# Mutating a nanobody against a methyltransferase

The target is a methyltransferase: MGIFKKHLSPQGRVMLDVNTINAYNAREEASIYERRQLNGFWSPDDYFGFVNTFKYDNEKVVLDKYTIIEEHRTRVIYNWFQHFDPASLSREVESNGFVIEEKYGDVAGGAYRSDANEMAVVLRLM

The starting nanobody, numbered sequentially rather than by an antibody scheme: QVQLVETGGGLVQPGGSLRLSCTASGFFLYEYFATWYRQAPGKQRELVAVIDHGGYKTNYTDSVRGRFTISRDNTKNMVYLQMNSLKPEDTAVYYCNVPGGNSWGQGTQVTVSS

Computed backbone of the complex, before any changes:
């Protein structure tokens, strides 16, 4: 959020797409592990790959935690996904000095739907 | 409802090319790694290619490395498989999915023969 403000003229507009609460609701918690998970995606050497998916319902955040165990090292990679509805997105952008000017269902300008997996918004400076 | 729909298969001569497409609906594909699998008659389904969330890292099974390219367009909720220099052993039904996904589409048939 702050980096857009730094590069934006006072009259400028920013289009931003975000994941929605509907996308959050479609995610499932899971634990999966496999020798050479994804057929060597993580390493050319032998390894065990774990993925644990966690949902944080109060925050509407999903974490995919990858643990890659090789002979001489263990790596952990975290992929965090934040989800919004229009109200929570408005609060987030306003705390960063923006206001939502327009709302769409995607970056192509489709109509917003409450059951969509993404939404696109046009922001302007406050 | 969650769906993955594969298209772009067909009959092609050895050495030819095809581009497969996978369209996701009911979920946001961006939040997942994407995969292509294939299943030849009488064989088990095998992983062919994988791509991470942003499309920065890919990997392939050895038999297709250098000939196939996985890519994604997250704004369209789509994943692609460009298949070049096709061989008869590439004949299979091709499926897209996400890691750990148990919702398989119908697949798209690729047949490589003279």
């Amino acid at each position: 959020m702050g980096i857009f403000k730094k590069h934006l003229s006072p009259q400028g507009r920013v289009m931003l797409d975000v994941n929605t609460i509907n996308a959050y609701n479609a995610r499932e918690e899971a634990s999966i592990y496999e020798r050479r998970q994804l057929n060597g995606f993580w390493s050319p050497d032998d390894y065990f790959g774990f993925v644990n998916t966690f949902k944080y319902d109060n925050e509407k955040v999903v974490l995919d935690k990858y643990t890659i165990i090789e002979e001489h090292r263990t790596r952990v990679i975290y992929n965090w996904f934040q989800h919004f509805d229009p109200a929570s997105l408005s609060r987030e952008v306003e705390s960063n000095g923006f206001v939502i000017e327009e709302k769409y269902g995607d970056v192509a300008g489709g109509a917003y739907r409450s059951d969509a997996n993404e939404m696109a918004v046009v922001l302007r400076l406050m | 409802q969650v769906q993955l729909v594969e298209t772009g298969g067909g009959l092609v001569q050895p050495g030819g090319s095809l581009r497969l497409s996978c369209t996701a609906s009911g979920f946001f594909l961006y939040e997942y790694f994407a995969t292509w699998y294939r299943q030849a008659p009488g064989k088990q389904r095998e992983l062919v290619a994988v791509i991470d969330h942003g499309g920065y890292k890919t990997n392939y099974t050895d038999s297709v490395r250098g000939r196939f390219t996985i890519s994604r367009d997250n704004t369209k909720n789509m994943v692609y498989l460009q298949m070049n220099s096709l061989k008869p052993e590439d004949t299979a039904v091709y499926y897209c999915n996400v890691p750990g996904g148990n919702s398989w589409g119908q697949g798209t048939q690729v047949t490589v023969s003279s």

All structures here are computed rather than measured, as is every judgment that a mutation strengthens, weakens or preserves binding.

## G100L

Gly100, in the binder's CDR3, only grazes the target's Ile32. Would G100L be expected to strengthen the binder's grip on the target?

No, the predicted grip weakens. Leu100 does settle against Ile32, and the binder's Tyr30 gains a contact with the target's Ile3, so the contacts do not explain the loss. The starting sequence remains the working design, the one on which the next variant is built.

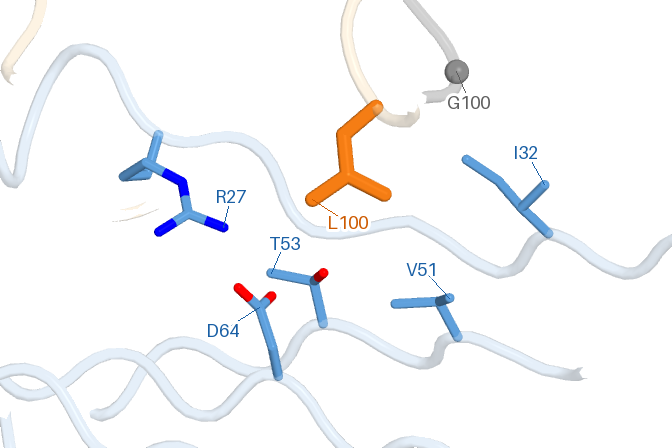
G100L, with the old side chain in gray, the new one in orange and target residues Arg27, Ile32, Val51, Thr53 and Asp64 in blue. Each close-up shows one of several predicted models, with close polar atoms joined by dashes; the text goes by what most predictions agree on, which may be fewer bonds.

## F28Y/N59D

Phe28 in CDR1 lies against the target's Asn19, Ala23, Asn117 and Glu118. Asn59 in CDR2 hydrogen-bonds to the target backbone at Asn39 and Gly40 and touches Phe41. Relative to the working design, is F28Y/N59D modelled as a tighter or a looser binder?

Far looser in the prediction, and it is dropped. No reliable binding pose emerges. Aspartate lacks asparagine's hydrogen-bond donor, and the added hydroxyl at position 28 may not fit, so either mutation could be responsible.

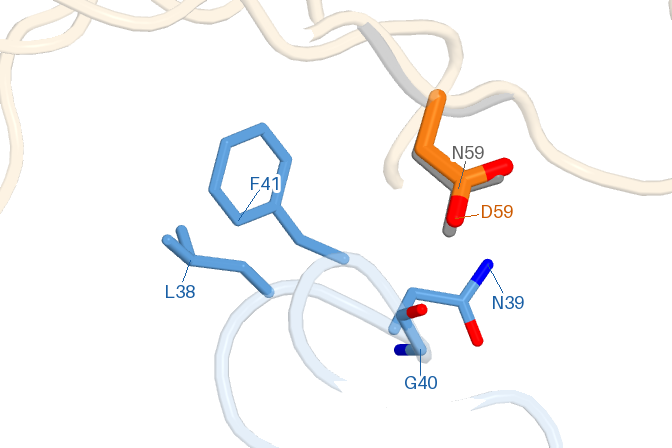
N59D overlaid on the working design's pose, with target residues Leu38, Asn39, Gly40 and Phe41.

## F27L/F33S

In CDR1, Phe27 hydrogen-bonds through its backbone to the target's Asn117, while Phe33 nestles among the target's Leu38, Phe41, Trp42 and Tyr66. Should F27L/F33S go into an affinity-maturation round?

No, it is predicted to undermine binding severely, and the binder cannot be placed with confidence. Serine would probably leave that hydrophobic patch uncovered, although its effect cannot be separated from that of Leu27.

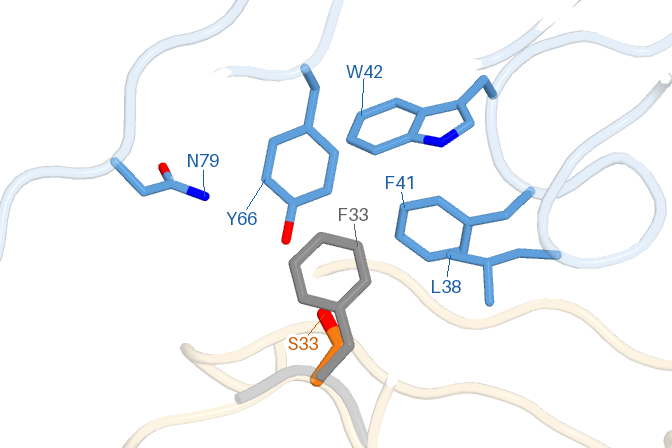
F33S overlaid on the working design's pose, with target residues Leu38, Phe41, Trp42, Tyr66 and Asn79.

## E31Y

Glu31 in CDR1 forms a salt bridge with the target's Arg27, hydrogen-bonds to Asn19 and His83, and rests against Phe81. Is it true, as a colleague thinks, that E31Y should bind more poorly than the working design?

Yes, predicted binding is much poorer, with no trustworthy pose, so Glu31 stays. A bulky, neutral ring cannot make the salt bridge and probably disrupts the hydrogen bonds as well.

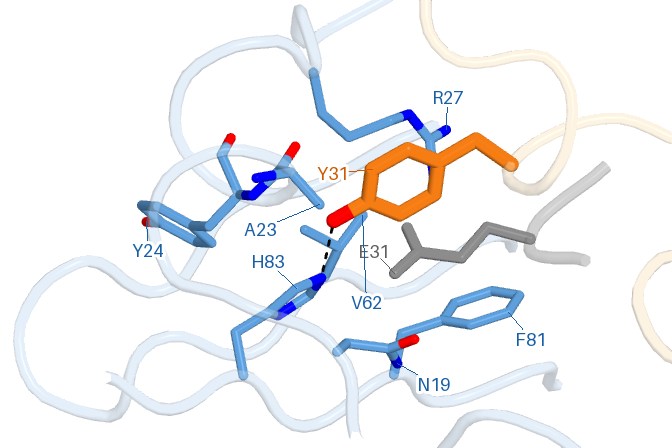
E31Y with target residues Asn19, Ala23, Tyr24, Arg27, Val62, Phe81 and His83.

## F28M/Y32N

Both mutations replace CDR1 rings. Phe28 covers the target surface around Ala23 and Asn117, and Tyr32 both leans on and hydrogen-bonds to the target's Arg27. Would the binder be expected to bind better or worse after F28M/Y32N?

Much worse, by prediction, and the pair is discarded. The modelled arrangement is too uncertain to yield contacts. Flexible methionine and small asparagine may be poor substitutes for two broad, flat surfaces, but the share of each is unknown.

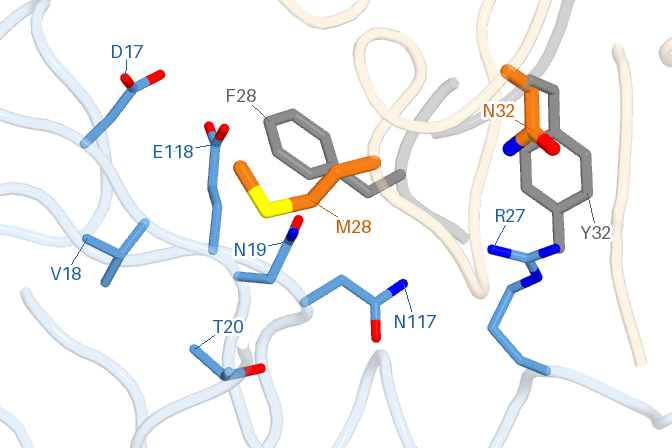
F28M/Y32N with target residues Asp17, Val18, Asn19, Thr20, Arg27, Asn117 and Glu118.

## E31D

This mutation keeps the charge of the binder's Glu31, which engages the target's Asn19, Arg27 and His83, and removes one methylene group. Does the E31D variant bind less or more avidly in the model?

Far less avidly in the model, which finds no dependable pose, and Glu31 is kept. Since tyrosine also fares badly here, the site seems to need both the negative charge and the reach of glutamate.

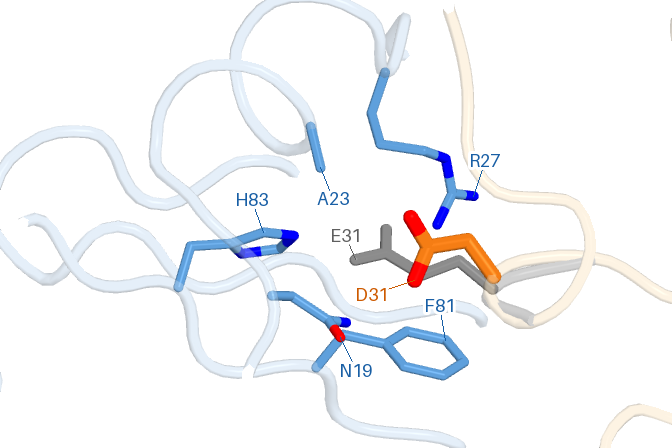
E31D overlaid on the working design's pose, with target residues Asn19, Ala23, Arg27, Phe81 and His83.

## V50F

Val50 in CDR2 sits against the target's Leu38 and Phe41. Would V50F strengthen the predicted hold on the target?

No, the predicted hold weakens sharply, and valine stays. The variant has no convincing placement. Although the neighbors are hydrophobic, the space that suits valine is probably too small for a benzene ring.

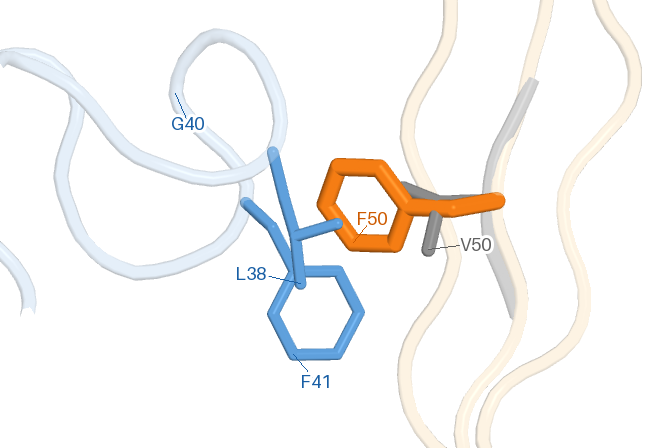
V50F overlaid on the working design's pose, with target residues Leu38, Gly40 and Phe41.

## D52R

Asp52 in CDR2 makes only glancing contact with the target's Phe41. Is D52R computed to be a tighter or a looser binder than the working design?

It is computed to be much looser, with an unresolved pose, and is set aside. So slight an original contact does not explain this. A long side chain of opposite charge might crowd the interface or disturb the shape of CDR2.

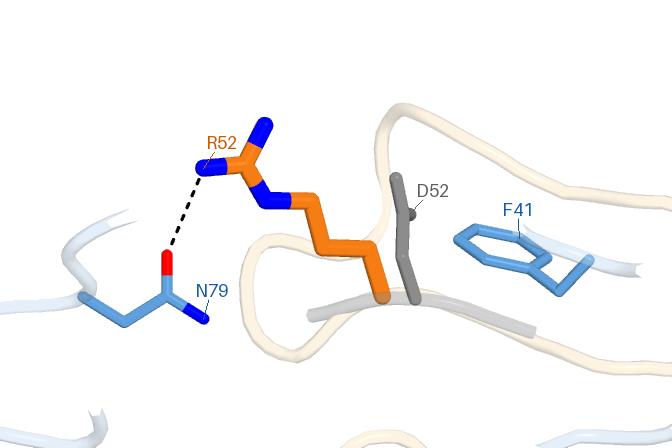
D52R with target residues Phe41 and Asn79.

## P99Y/G101R

In CDR3, Pro99 touches the target's Leu38, and Gly101 has no consistent contact with the target. Does P99Y/G101R belong in an affinity-maturation round?

Yes, it is predicted to boost binding, and it becomes the working design. Tyr99 lies against the target's Gln37, Leu38 and Val51 and hydrogen-bonds to Glu34 and Gln37. Arg101 finds no steady partner, while the binder's framework residue Thr75 now meets the target's Asp106. Wider coverage by Tyr99 is a plausible reason for the gain, though neither mutation is tested alone.

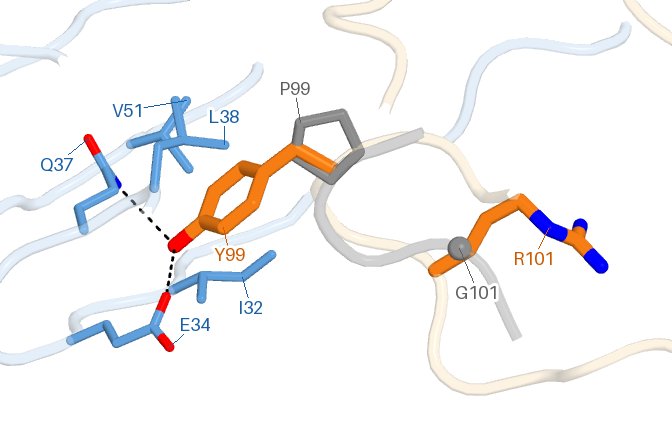
P99Y/G101R with target residues Ile32, Glu34, Gln37, Leu38 and Val51.

## Y99I

The binder's new Tyr99 combines packing with hydrogen bonds to the target's Glu34 and Gln37. A colleague expects Y99I to bind more poorly than the working design. Does the prediction agree?

No, predicted binding is comparable, and without a gain Tyr99 stays. Ile99 gives up the hydrogen bonds but still touches Gln37, Leu38 and Val51. This suggests that packing matters more here than the hydroxyl, whose hydrogen bonds may merely replace those to water.

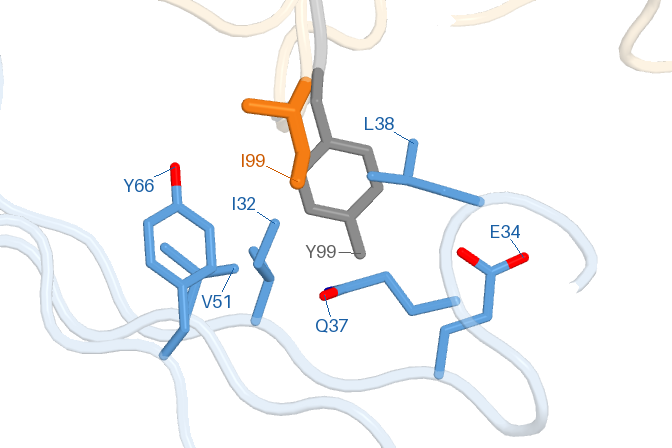
Y99I with target residues Ile32, Glu34, Gln37, Leu38, Val51 and Tyr66.

## F28H/Y32R

The binder's Phe28 contacts the target's Asn19, Ala23, Asn117 and Glu118, and its Tyr32 pairs with the target's Arg27. Would modelled binding be better or worse after F28H/Y32R?

Worse, according to the model, so neither is adopted. His28 retains only Ala23 and Asn117, and Arg32 puts a positive charge close to Arg27. The binder's Glu31 also loses its packing against Arg27, although its His53 gains packing against the target's Asn79. Charge repulsion and reduced coverage may both contribute.

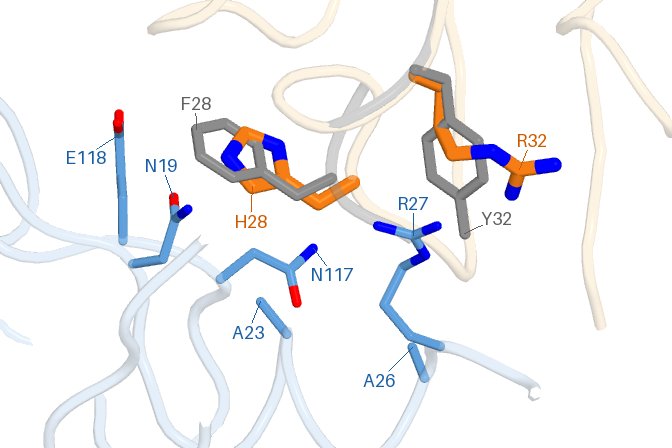
F28H/Y32R with target residues Asn19, Ala23, Ala26, Arg27, Asn117 and Glu118.

## G26I/F33K

In CDR1, Gly26 just brushes the target's Ala26, while Phe33 occupies the target patch of Leu38, Phe41, Trp42 and Tyr66. Is G26I/F33K expected to bind less or more avidly than the working design?

It is expected to bind much less avidly and is dropped. No credible pose is found. Burying a charged lysine among hydrophobic residues is likely to be costly, and isoleucine may also strain a backbone shape that glycine allows.

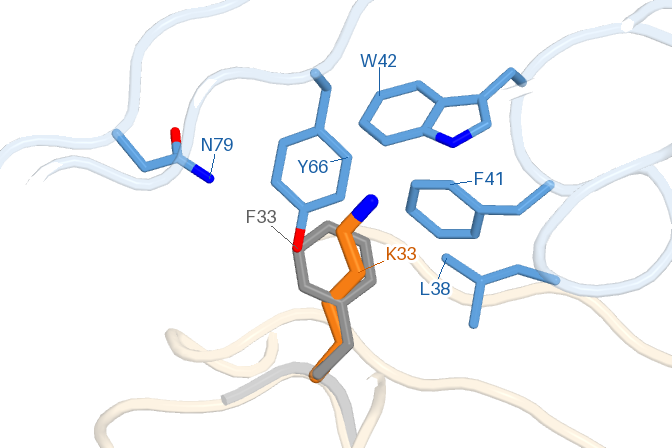
F33K overlaid on the working design's pose, with target residues Leu38, Phe41, Trp42, Tyr66 and Asn79.

## G100P

Gly100 in CDR3, now flanked by Tyr99 and Arg101, still scarcely reaches the target's Ile32. Would G100P strengthen the modelled grip?

Yes, predicted binding strengthens, and G100P joins the working design. Pro100 rests against the target's Val51 and Asp64. Its neighbors gain too: Tyr99 reaches the target's Tyr66, and Arg101 forms a salt bridge with the target's Glu28 and a hydrogen bond to the backbone of Ala26.

Proline restricts the backbone and may hold CDR3 in a shape that presents both neighbors well. That would fit the failure of leucine, which adds bulk without the same constraint, although leucine was tried before those neighbors changed.

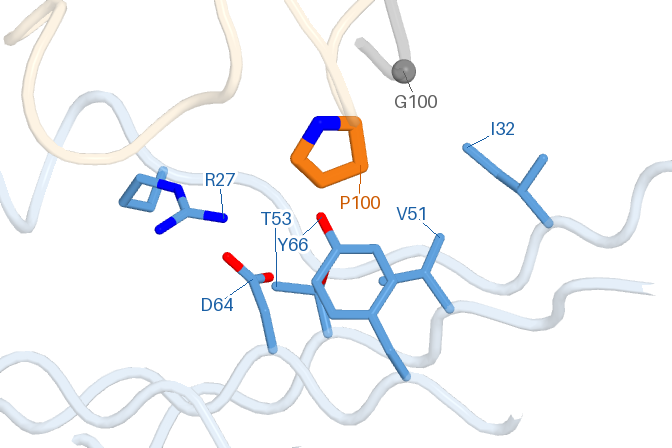
G100P with target residues Arg27, Ile32, Val51, Thr53, Asp64 and Tyr66.

## Y30F/F33Y

This CDR1 pair removes a hydroxyl from Tyr30, which touches the target's Phe81, and adds one to Phe33 in the hydrophobic patch. Is Y30F/F33Y predicted to be tighter or looser than the working design?

Neither; predicted affinity is about the same, and the working design stands. Phe30 still touches Phe81, and Tyr33 keeps the patch contacts while adding a hydrogen bond to the target's Asn79. The rings seem to do most of the work, though opposing effects could be cancelling.

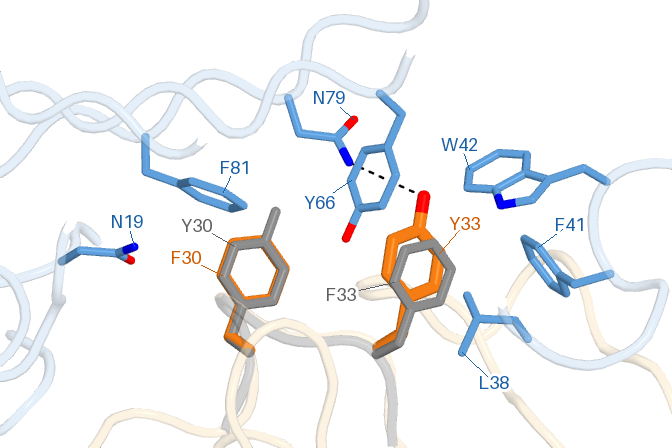
Y30F/F33Y with target residues Asn19, Leu38, Phe41, Trp42, Tyr66, Asn79 and Phe81.

## F27I/Y32F

The binder's Phe27 bonds through its backbone to the target's Asn117, and its Tyr32 offers the target's Arg27 both a ring and a hydrogen bond. Should F27I/Y32F go into an affinity-maturation round?

It is optional, since computed binding is essentially unaffected, and it is not carried forward. Ile27 preserves the backbone bond, and Phe32 stays against Arg27 without hydrogen-bonding to it. Both the ring at position 27 and the hydroxyl at position 32 appear dispensable.

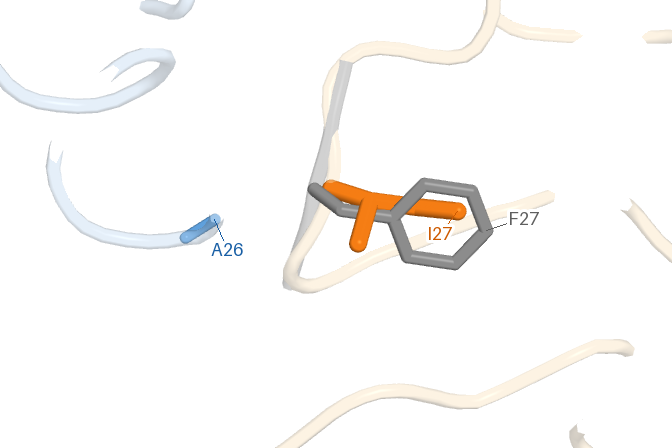
F27I with target residue Ala26.

## V50Y

In the working design, Val50 of CDR2 touches the target's Phe41. Is a colleague justified in expecting V50Y to bind more poorly?

Yes, predicted binding falls steeply, and valine is retained. Tyr50 still touches Phe41, but the binder's Asn59 loses its own contact with that residue and its hydrogen bonds to the target backbone at Asn39 and Gly40. Together with V50F, this suggests that a large ring here pushes CDR2 and the target loop apart.

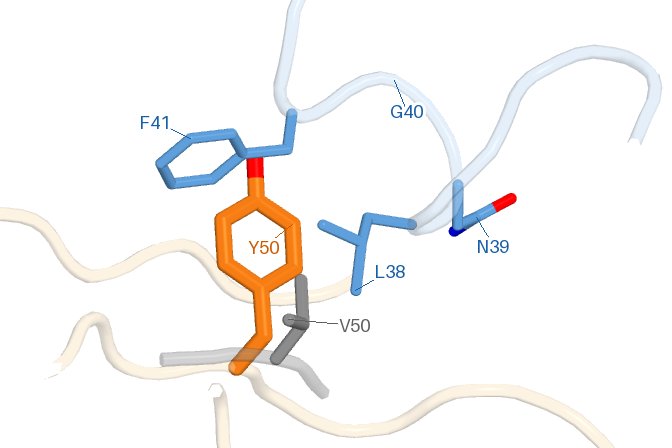
V50Y with target residues Leu38, Asn39, Gly40 and Phe41.

## F27H/F33Y

In CDR1, Phe27 supplies the backbone bond to the target's Asn117, and Phe33 contacts the target's Leu38, Phe41, Trp42 and Tyr66. Would predicted binding be better or worse after F27H/F33Y?

Worse, by prediction, and the working design is unchanged. His27 loses the backbone bond and hardly reaches Asn117. Tyr33 hydrogen-bonds to the target's Asn79 but leaves Leu38. Nearby, the binder's Phe28 loses contact with the target's Ala23 and Asn117, and its Tyr30 with Phe81, although its Glu31 gains packing against Asn19. Because F33Y is tolerated alongside Y30F, His27 may be shifting CDR1, but no variant isolates it.

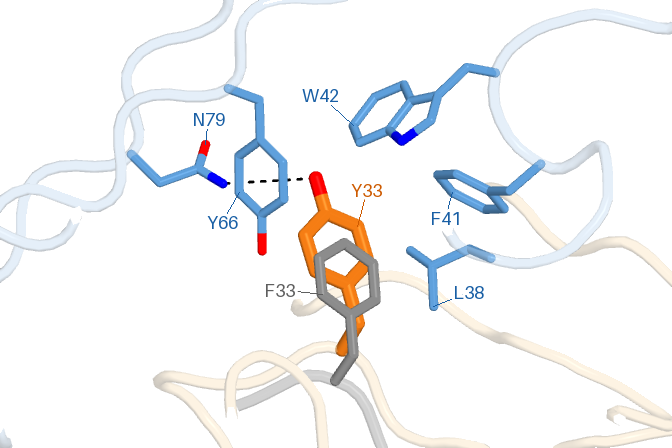
F33Y with target residues Leu38, Phe41, Trp42, Tyr66 and Asn79.

## What this target wants from a binder

The best design carries P99Y/G100P/G101R and is predicted to bind far better than the start, with a confidently modelled interface.

Its sequence is: QVQLVETGGGLVQPGGSLRLSCTASGFFLYEYFATWYRQAPGKQRELVAVIDHGGYKTNYTDSVRGRFTISRDNTKNMVYLQMNSLKPEDTAVYYCNVYPRNSWGQGTQVTVSS

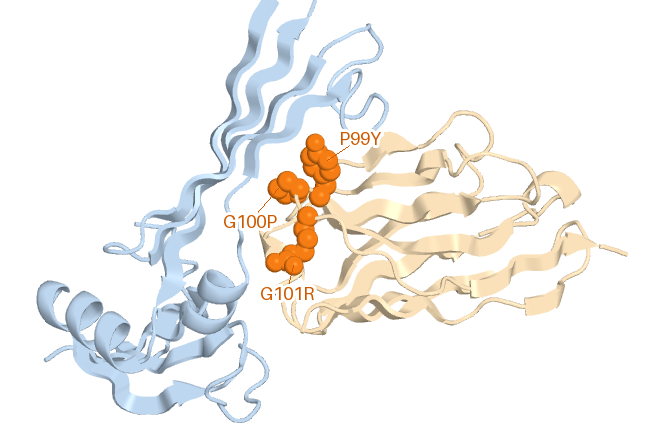
The whole final complex, with the target in pale blue, the binder in pale orange and the side chains that differ from the start as orange spheres.

In CDR1, the predictions favor glutamate at position 31, with the charge and length to engage the target's Arg27, Asn19 and His83. They favor keeping the surrounding rings, although that evidence comes from paired mutations: Phe28 near the target's Ala23 and Asn117, and phenylalanine or tyrosine at positions 30, 32 and 33, facing the target's Phe81, Arg27 and hydrophobic patch respectively. Binder position 27 keeps its backbone bond with either phenylalanine or isoleucine.

In CDR2, they favor retaining Asp52, a compact Val50, and Asn59 bonded to the target backbone. In CDR3, where the gains arise, they favor tyrosine or isoleucine at position 99 for packing, proline at 100, and an arginine at 101 that, beside this proline, reaches the target's Glu28.

The predictions argue against shortening Glu31 or replacing it with tyrosine, and against aromatic bulk at position 50, arginine at 52 and leucine at 100. They also disfavor variants that put a positive charge at position 32, or serine or lysine at 33. An added contact does not by itself improve predicted binding, and the favored mutations extend CDR3's reach while leaving the CDR1 and CDR2 anchors in place.